Substitutions in an antibody Fv against a clostridial FMN reductase-like protein

The target is an NADPH-dependent FMN reductase-like domain-containing protein from Clostridia: MKTLIFNGSPRKNGDTIFLLNELTSQLEGDIKMVNAYYENIKPCIDCRYCWKKPGCAIKDDMQEIYEYILNCDNIVIASPLYFSELTGQLLSVMSRFQTFWSSKYIRKTLPIQKEKKGGIILVGGNGVKDKAYDTSKIILSSLNAKIVGDVCSFQTDKKPTNQDSEAILEVAKLAKALNK

The starting antibody Fv, numbered sequentially along each chain, is: VH: DVQLQESGPSLVKPSQTLSLTCSVTGDSGKRGRWSWIRKFPGNRLEYMGFVFSTGDPYYNPSLKSRISITRDTSKNQYYLDLNSVTTEDTATYYCANGLPLYWGQGTLVTVSA VL: DIVLTQSPATLSVTPGNSVSLSCRASQSVSLILHWYQQKSHESPRLLIKYSTELESGIPSRFSGSGSGTDFTLSINSVETEDFGMYFCQQYFNYKVTFGGGTKLEIK

Modelled complex:
Amino acid sequence: MKTLIFNGSPRKNGDTIFLLNELTSQLEGDIKMVNAYYENIKPCIDCRYCWKKPGCAIKDDMQEIYEYILNCDNIVIASPLYFSELTGQLLSVMSRFQTFWSSKYIRKTLPIQKEKKGGIILVGGNGVKDKAYDTSKIILSSLNAKIVGDVCSFQTDKKPTNQDSEAILEVAKLAKALNK
Amino acid sequence: DVQLQESGPSLVKPSQTLSLTCSVTGDSGKRGRWSWIRKFPGNRLEYMGFVFSTGDPYYNPSLKSRISITRDTSKNQYYLDLNSVTTEDTATYYCANGLPLYWGQGTLVTVSA
Amino acid sequence: DIVLTQSPATLSVTPGNSVSLSCRASQSVSLILHWYQQKSHESPRLLIKYSTELESGIPSRFSGSGSGTDFTLSINSVETEDFGMYFCQQYFNYKVTFGGGTKLEIK
């Protein structure tokens, strides 16, 4: 079992990391964590190299992530909400999936053949999640990942996520679904 | 798959710093919480603290002034330092991971003059 | 802090009989309570997570129940390998605490 996790939070000990630690404490197999704020990953620059050749021309930490995606079983997107959306740095990392889009629609190949399970974890002080959820769903679908669960912890300015028993229990359910 | 092993001194003098190492092997070595737990004579367990997957620690408030938990990801090890020990710190010390699901074998540390 | 009170402190049982071990929390922990077994000279072993969920590899004679403040670990038809210490644990809001334990011993 191989699980790839995208962490959009800049905080090392915040609500997003708390839920990710709850999740990873219960996942079987190998775990690869991508911390959007700490990895050396540049955004897509629209060079269109991937329209003509497989892969991405930008040689940074994203290259090993492309390799992991091909064979992983699970993909999880976890982020706080900034303006009801995923964090800007996480969206910059996600822009590098343009190479898979161009593979499918421009070069007519299918680089991600393995169907995967997807998960979504969102935290914030405001309960408005629809935009970030839809963005996450689009990204997971582009990676051939079917959502098997989502977890939201809101009102974190009033009640920290470590006191949100519903979110903690929903993470346990997500872990079970990903381990199947 | 995940194996945890404590190492360090079995005898420490009062007022010294107790330093223990947890060595981790197995595929899940990059999992979430990495904890230190101790068992006193009389079978009482105390959760001492943990490090997040990011390396940031959380400490039991009763130990906060004396405890340090740190991690070296390149060696797949994490560490406990407990300052200014007294005989009341005599216990079996465990490193653990998960809920915890994985526990080390435990190491008895005696604090005695 | 959340105090977990386990009762009884010691429970003597003849193998083959069934027992129930109690853990009471000083305030609600929802379902975020785990049960551990520790035999002599061994490390603790996770039995039950989230009050009712049996951990993989644990015999089905073990079961858990309860939510909020009152929790029970049940052992149906105790076997000789079941003797030892049993602890409940909660970690709601990082204030991780263990109960004082119940010693299960042969009658």

Nobody has measured binding here; every structure and outcome is a computed prediction.

Would passing over heavy-chain G29I mean missing a better predicted binder? No, predicted binding falls sharply, and the starting design remains the incumbent, the best so far. Heavy-chain G29, in CDR-H1, makes no steady contact with the target, yet with isoleucine there the antibody cannot be placed reliably. Contacts do not explain the loss. Glycine allows backbone shapes that a branched residue resists, so the loop may depend on that freedom.

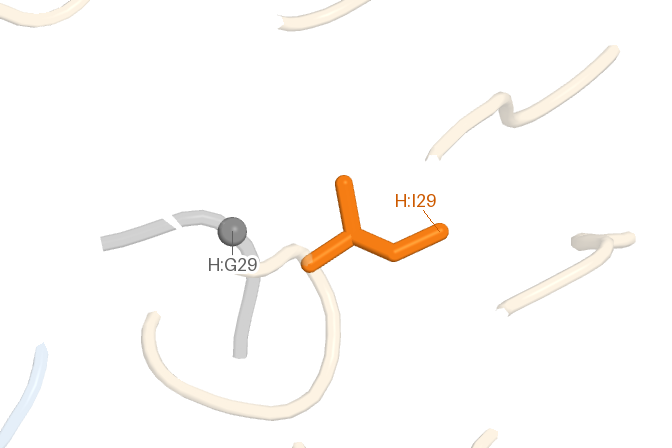
Heavy-chain G29I, with the old side chain in gray and the new in orange; target residues, blue in these close-ups, are too distant to appear here. Dashes in these pictures mark polar contacts in a single prediction; only those that persist from model to model count as bonds in the text.

Is light-chain N93Q predicted to bind better than the incumbent, worse, or the same? About the same, so it is not kept. In CDR-L3, both asparagine and glutamine lie against target Q163 and form a backbone-to-backbone hydrogen bond with target N162. That bond needs no particular side chain, which may be why the longer amide is tolerated. Packing against target N162 disappears, as does the salt bridge from light-chain E53 to target K176, at no evident net cost.

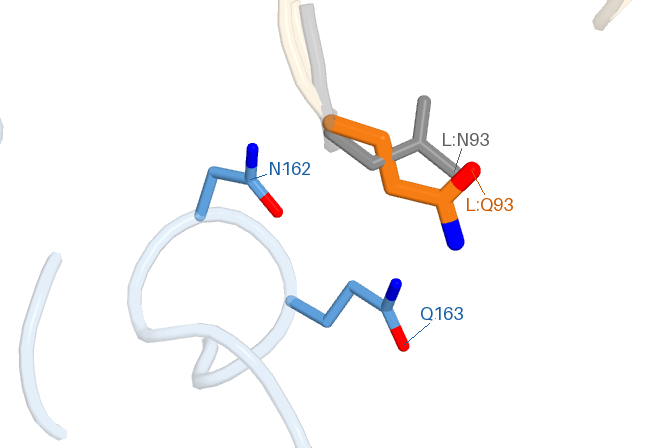
Light-chain N93Q beside target N162 and Q163.

If heavy-chain G32Q were made, would you predict a stronger or weaker binder? Much weaker, the calculation says, and the glycine stays. This CDR-H1 residue comes close enough to hydrogen-bond through its backbone to T24, on a target helix. With glutamine, no dependable arrangement of the complex emerges. Such a close approach plausibly leaves little room for a side chain.

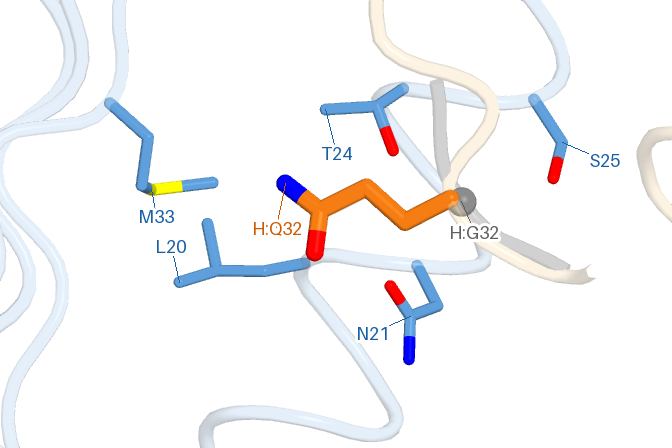
Heavy-chain G32Q, laid onto the earlier design's pose, with target L20, N21, T24, S25 and M33.

What would you expect from light-chain Y91N? Expect far weaker binding, so the incumbent stands. The CDR-L3 tyrosine both rests against target E22 and hydrogen-bonds to it, whereas the asparagine variant has no trustworthy position on the target. Asparagine can donate a hydrogen bond too, but it probably lacks the reach and the broad packing surface of the ring.

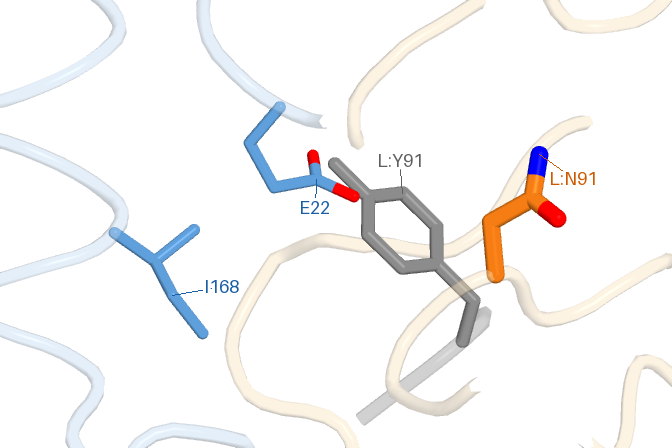
Light-chain Y91N with target E22 and I168.

How does heavy-chain G32S affect recognition of the target? Predicted recognition suffers badly, and the substitution is discarded. Where glycine gives a backbone hydrogen bond to target T24, serine leaves the whole docking uncertain. Since a small side chain fails as the longer glutamine does, the position seems to need glycine itself, for either its tight fit or its backbone geometry.

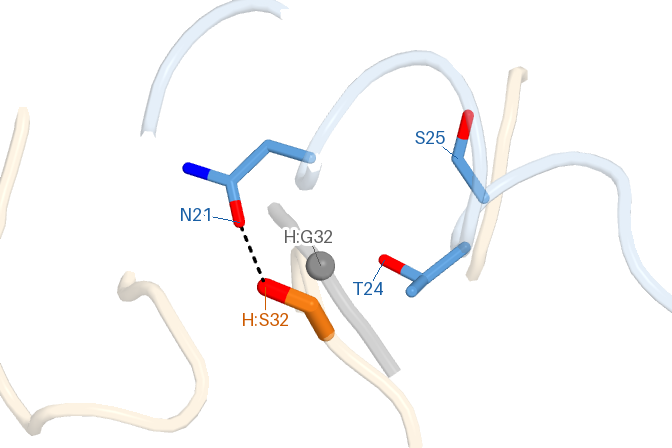
Heavy-chain G32S with target N21, T24 and S25.

What is the verdict on light-chain Y91S? Strongly unfavorable: modelled binding is much weaker, and the tyrosine stays. Serine retains a hydroxyl, but the complex is too uncertain to say what replaces the contacts with target E22. Taken with the asparagine trial, this suggests that a polar group alone is insufficient, and that the ring matters for packing and for carrying the hydroxyl out to the carboxylate.

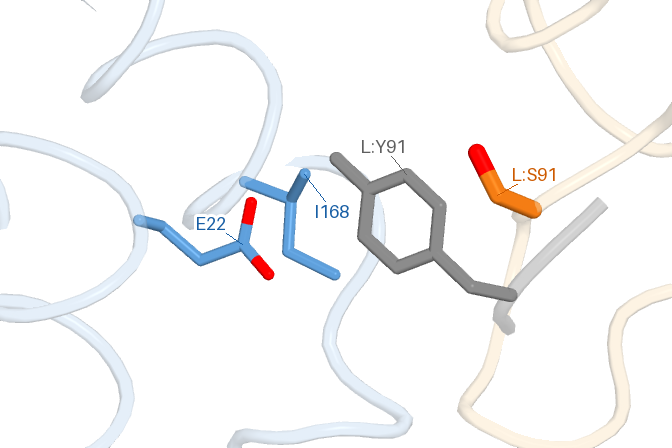
Light-chain Y91S with target E22 and I168.

Would passing over heavy-chain S53L mean missing a better predicted binder? Yes, it is predicted to bind better, and it becomes the incumbent. In CDR-H2, serine hydrogen-bonds to target N21 through both its side chain and its backbone. Leucine gives up the side-chain bond, keeps the backbone one, and settles against target L20, N21 and M33. Covering that largely hydrophobic patch appears to be worth more than the lost polar contact. Elsewhere, heavy-chain R33 gains a backbone hydrogen bond to target N21, while light-chain N93 stops packing against target N162.

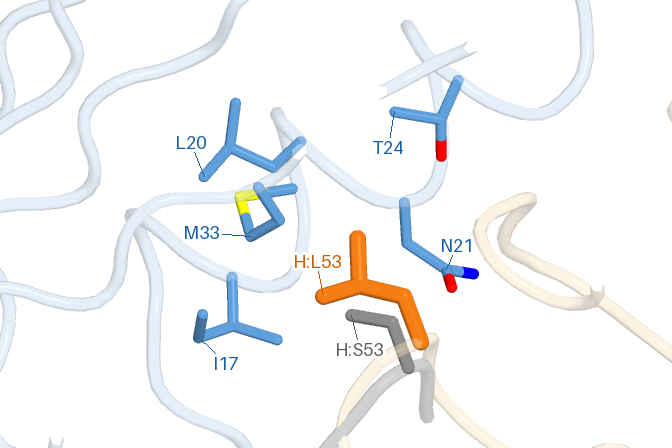
Heavy-chain S53L among target I17, L20, N21, T24 and M33.

With that leucine carried forward, is light-chain L31I better, worse, or the same? Worse in predicted binding, so it is set aside. Both leucine and isoleucine at this CDR-L1 position touch target L169, so the contacts offer no explanation. Moving the branch nearer the backbone might subtly spoil the fit or the shape of the loop.

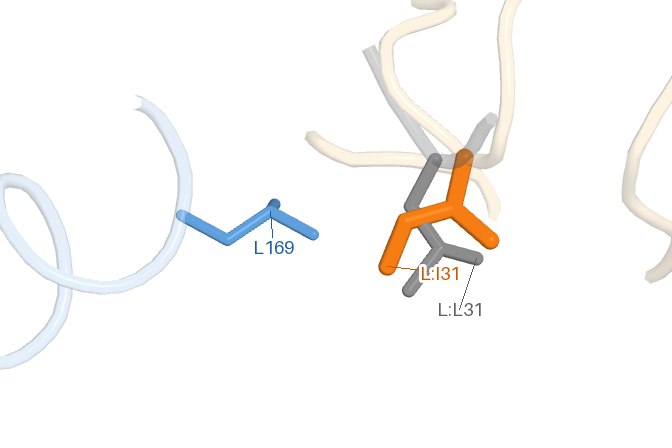
Light-chain L31I next to target L169.

Would you call the light-chain S30N variant a stronger or weaker predicted binder? Neither; it is comparable to the incumbent and is not adopted. The CDR-L1 serine only grazes target S165 and L169, while asparagine leans on target S165 and hydrogen-bonds to it. An added bond need not be a gain, perhaps because polar groups at the edge of an interface already have good partners in water.

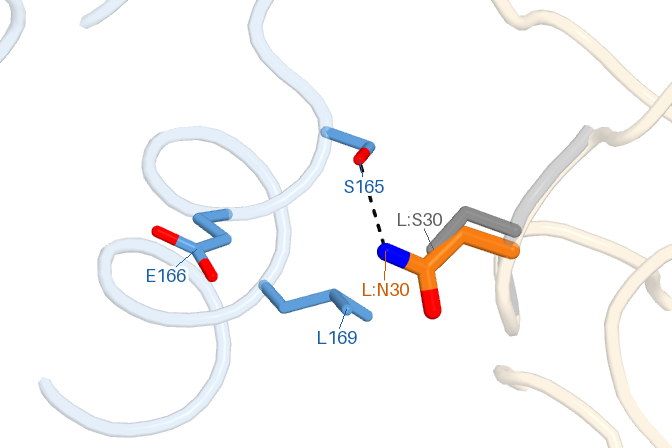
Light-chain S30N with target S165, E166 and L169.

What would you expect from heavy-chain G29I now that heavy-chain L53 is present? Expect weaker binding, though the drop is less severe than before, and the glycine is retained. Neither residue has a lasting contact with the target, and the losses turn up elsewhere. Heavy-chain K30 comes away from target I31, heavy-chain R33 loses its backbone bond to target N21, and heavy-chain L99 no longer rests on target Q26. Both trials fit the idea that this glycine helps CDR-H1 position the residues that do make contact.

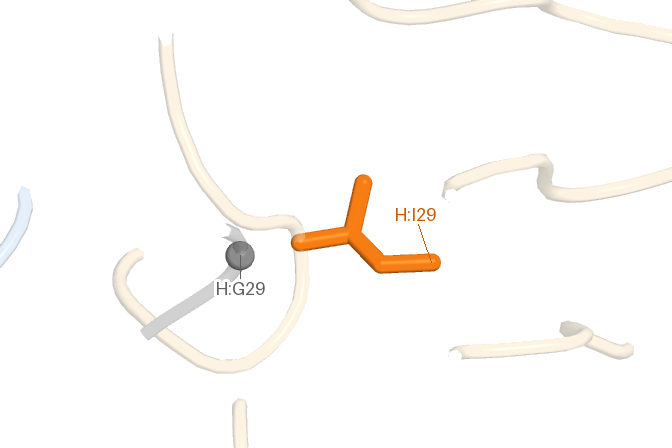
Heavy-chain G29I, with no target residue near enough to be drawn.

What does heavy-chain F52R do to recognition? In the prediction it looks essentially the same, and the phenylalanine stays. Either side chain at this CDR-H2 position lies along target N13, I17 and N21. Heavy-chain D56 picks up packing with target N13, while light-chain I32 loses it with target L169. Arginine's long stem and flat tip can apparently stand in for a ring on this partly polar surface.

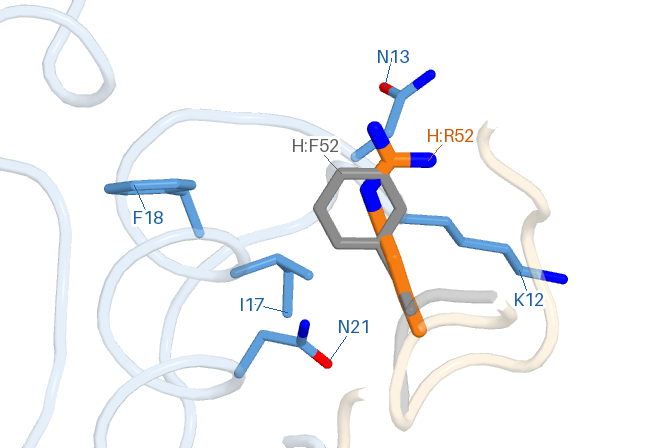
Heavy-chain F52R with target K12, N13, I17, F18 and N21.

What is the verdict on light-chain I32H? Strongly unfavorable: computed binding is far weaker, and the incumbent holds. The CDR-L1 isoleucine sits against the hydrophobic target residues I168 and L169. Histidine still touches both, and adds packing with target S165 and a hydrogen bond to its backbone. However, the backbone bonds from heavy-chain R33 to target N21 and from light-chain N93 to target N162 vanish, along with the contact between heavy-chain L99 and target Q26. The polar ring may suit this patch poorly and shift the seating of both chains.

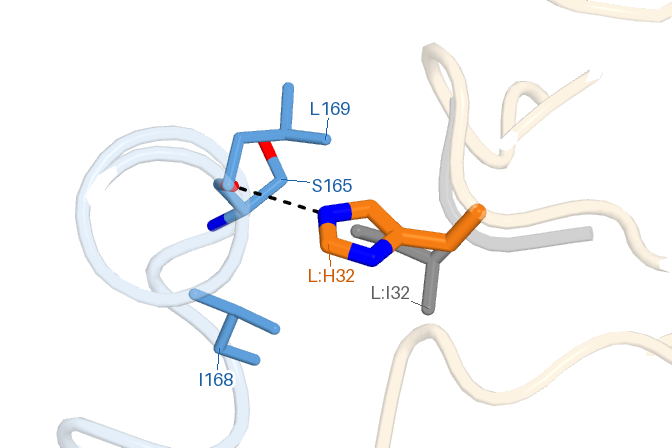
Light-chain I32H with target S165, I168 and L169.

Would passing over heavy-chain K30N mean missing a better predicted binder? Yes, predicted binding improves, and the substitution joins heavy-chain S53L in the incumbent. The CDR-H1 lysine simply rests against target I31. Asparagine keeps that contact, hydrogen-bonds to the same residue's backbone, and also reaches target M33. Both target residues lie in a strand, and a short amide seems well suited to pairing with its backbone while fitting close to its side chains.

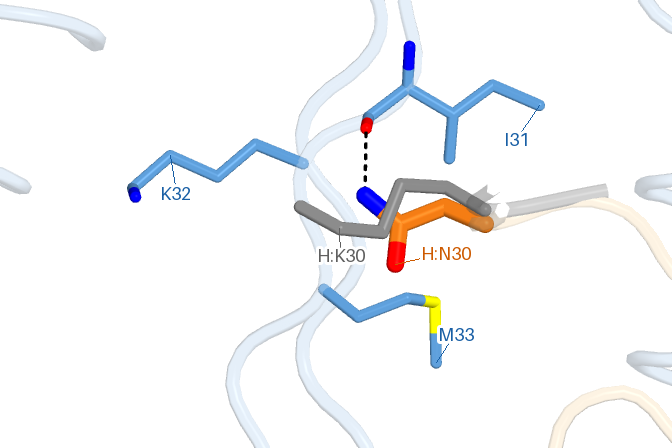
Heavy-chain K30N beside target I31, K32 and M33.

Is heavy-chain L99M better than this incumbent, worse, or the same? About the same in predicted binding, so the leucine remains. At this CDR-H3 position, both side chains lie against target Q26. Methionine is similarly hydrophobic and finds no new partner, which probably accounts for the tie.

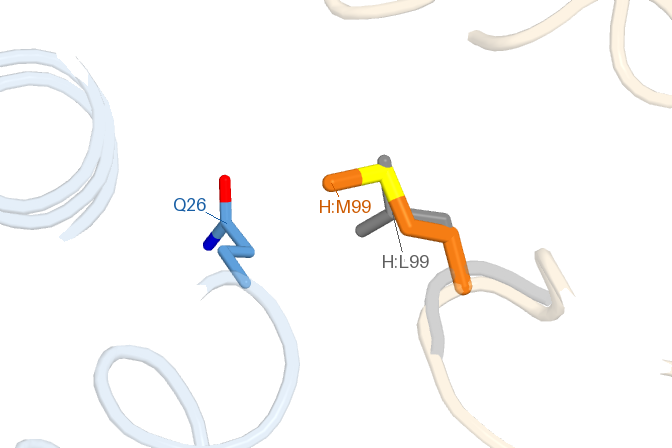
Heavy-chain L99M next to target Q26.

The best design overall carries heavy-chain S53L and K30N. It is predicted to bind far better than the starting design, although its modelled interface is only moderately certain.

Its sequence is: VH: DVQLQESGPSLVKPSQTLSLTCSVTGDSGNRGRWSWIRKFPGNRLEYMGFVFLTGDPYYNPSLKSRISITRDTSKNQYYLDLNSVTTEDTATYYCANGLPLYWGQGTLVTVSA VL: DIVLTQSPATLSVTPGNSVSLSCRASQSVSLILHWYQQKSHESPRLLIKYSTELESGIPSRFSGSGSGTDFTLSINSVETEDFGMYFCQQYFNYKVTFGGGTKLEIK

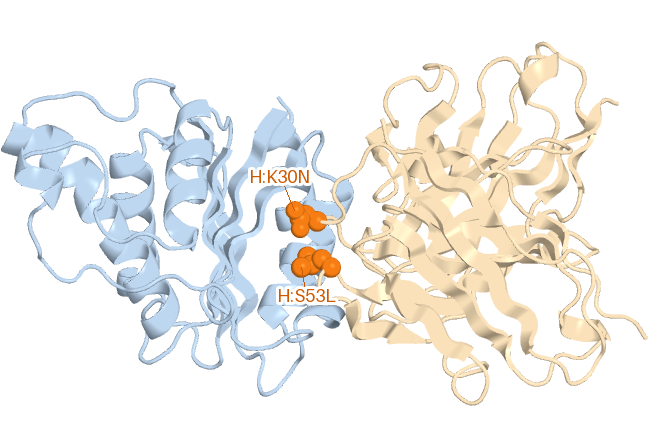
The whole final complex, with the target in pale blue, the binder in pale orange, and heavy-chain N30 and L53 as orange spheres.

What, then, does this target want from a binder? The predictions favor close coverage of the patch where target L20 and N21, on a helix, meet target I31 and M33, on a strand. Leucine at heavy-chain 53 supplies hydrophobic packing there, and asparagine at heavy-chain 30 bonds to the strand's backbone. They also favor glycine at heavy-chain 29 and 32, tyrosine at light-chain 91 facing target E22, and the aliphatic light-chain L31 and I32 against the target helix bearing I168 and L169.

The modelled interface also includes contacts from positions that no trial varies. Heavy-chain R31 and T54 hydrogen-bond to the target's backbone, and light-chain Y50 to target Q26. Salt bridges join heavy-chain R33 to target E22 and light-chain E53 to target K176, while light-chain F92 and Y94 add aromatic packing.

There is some latitude at heavy-chain 52 and 99 and light-chain 30 and 93, at least for the substitutions tried. The predictions argue against giving either of those CDR-H1 glycines a side chain, shortening light-chain Y91 to a small polar residue, exchanging light-chain L31 for isoleucine, or putting histidine at light-chain 32, where a new local hydrogen bond comes with losses across the interface.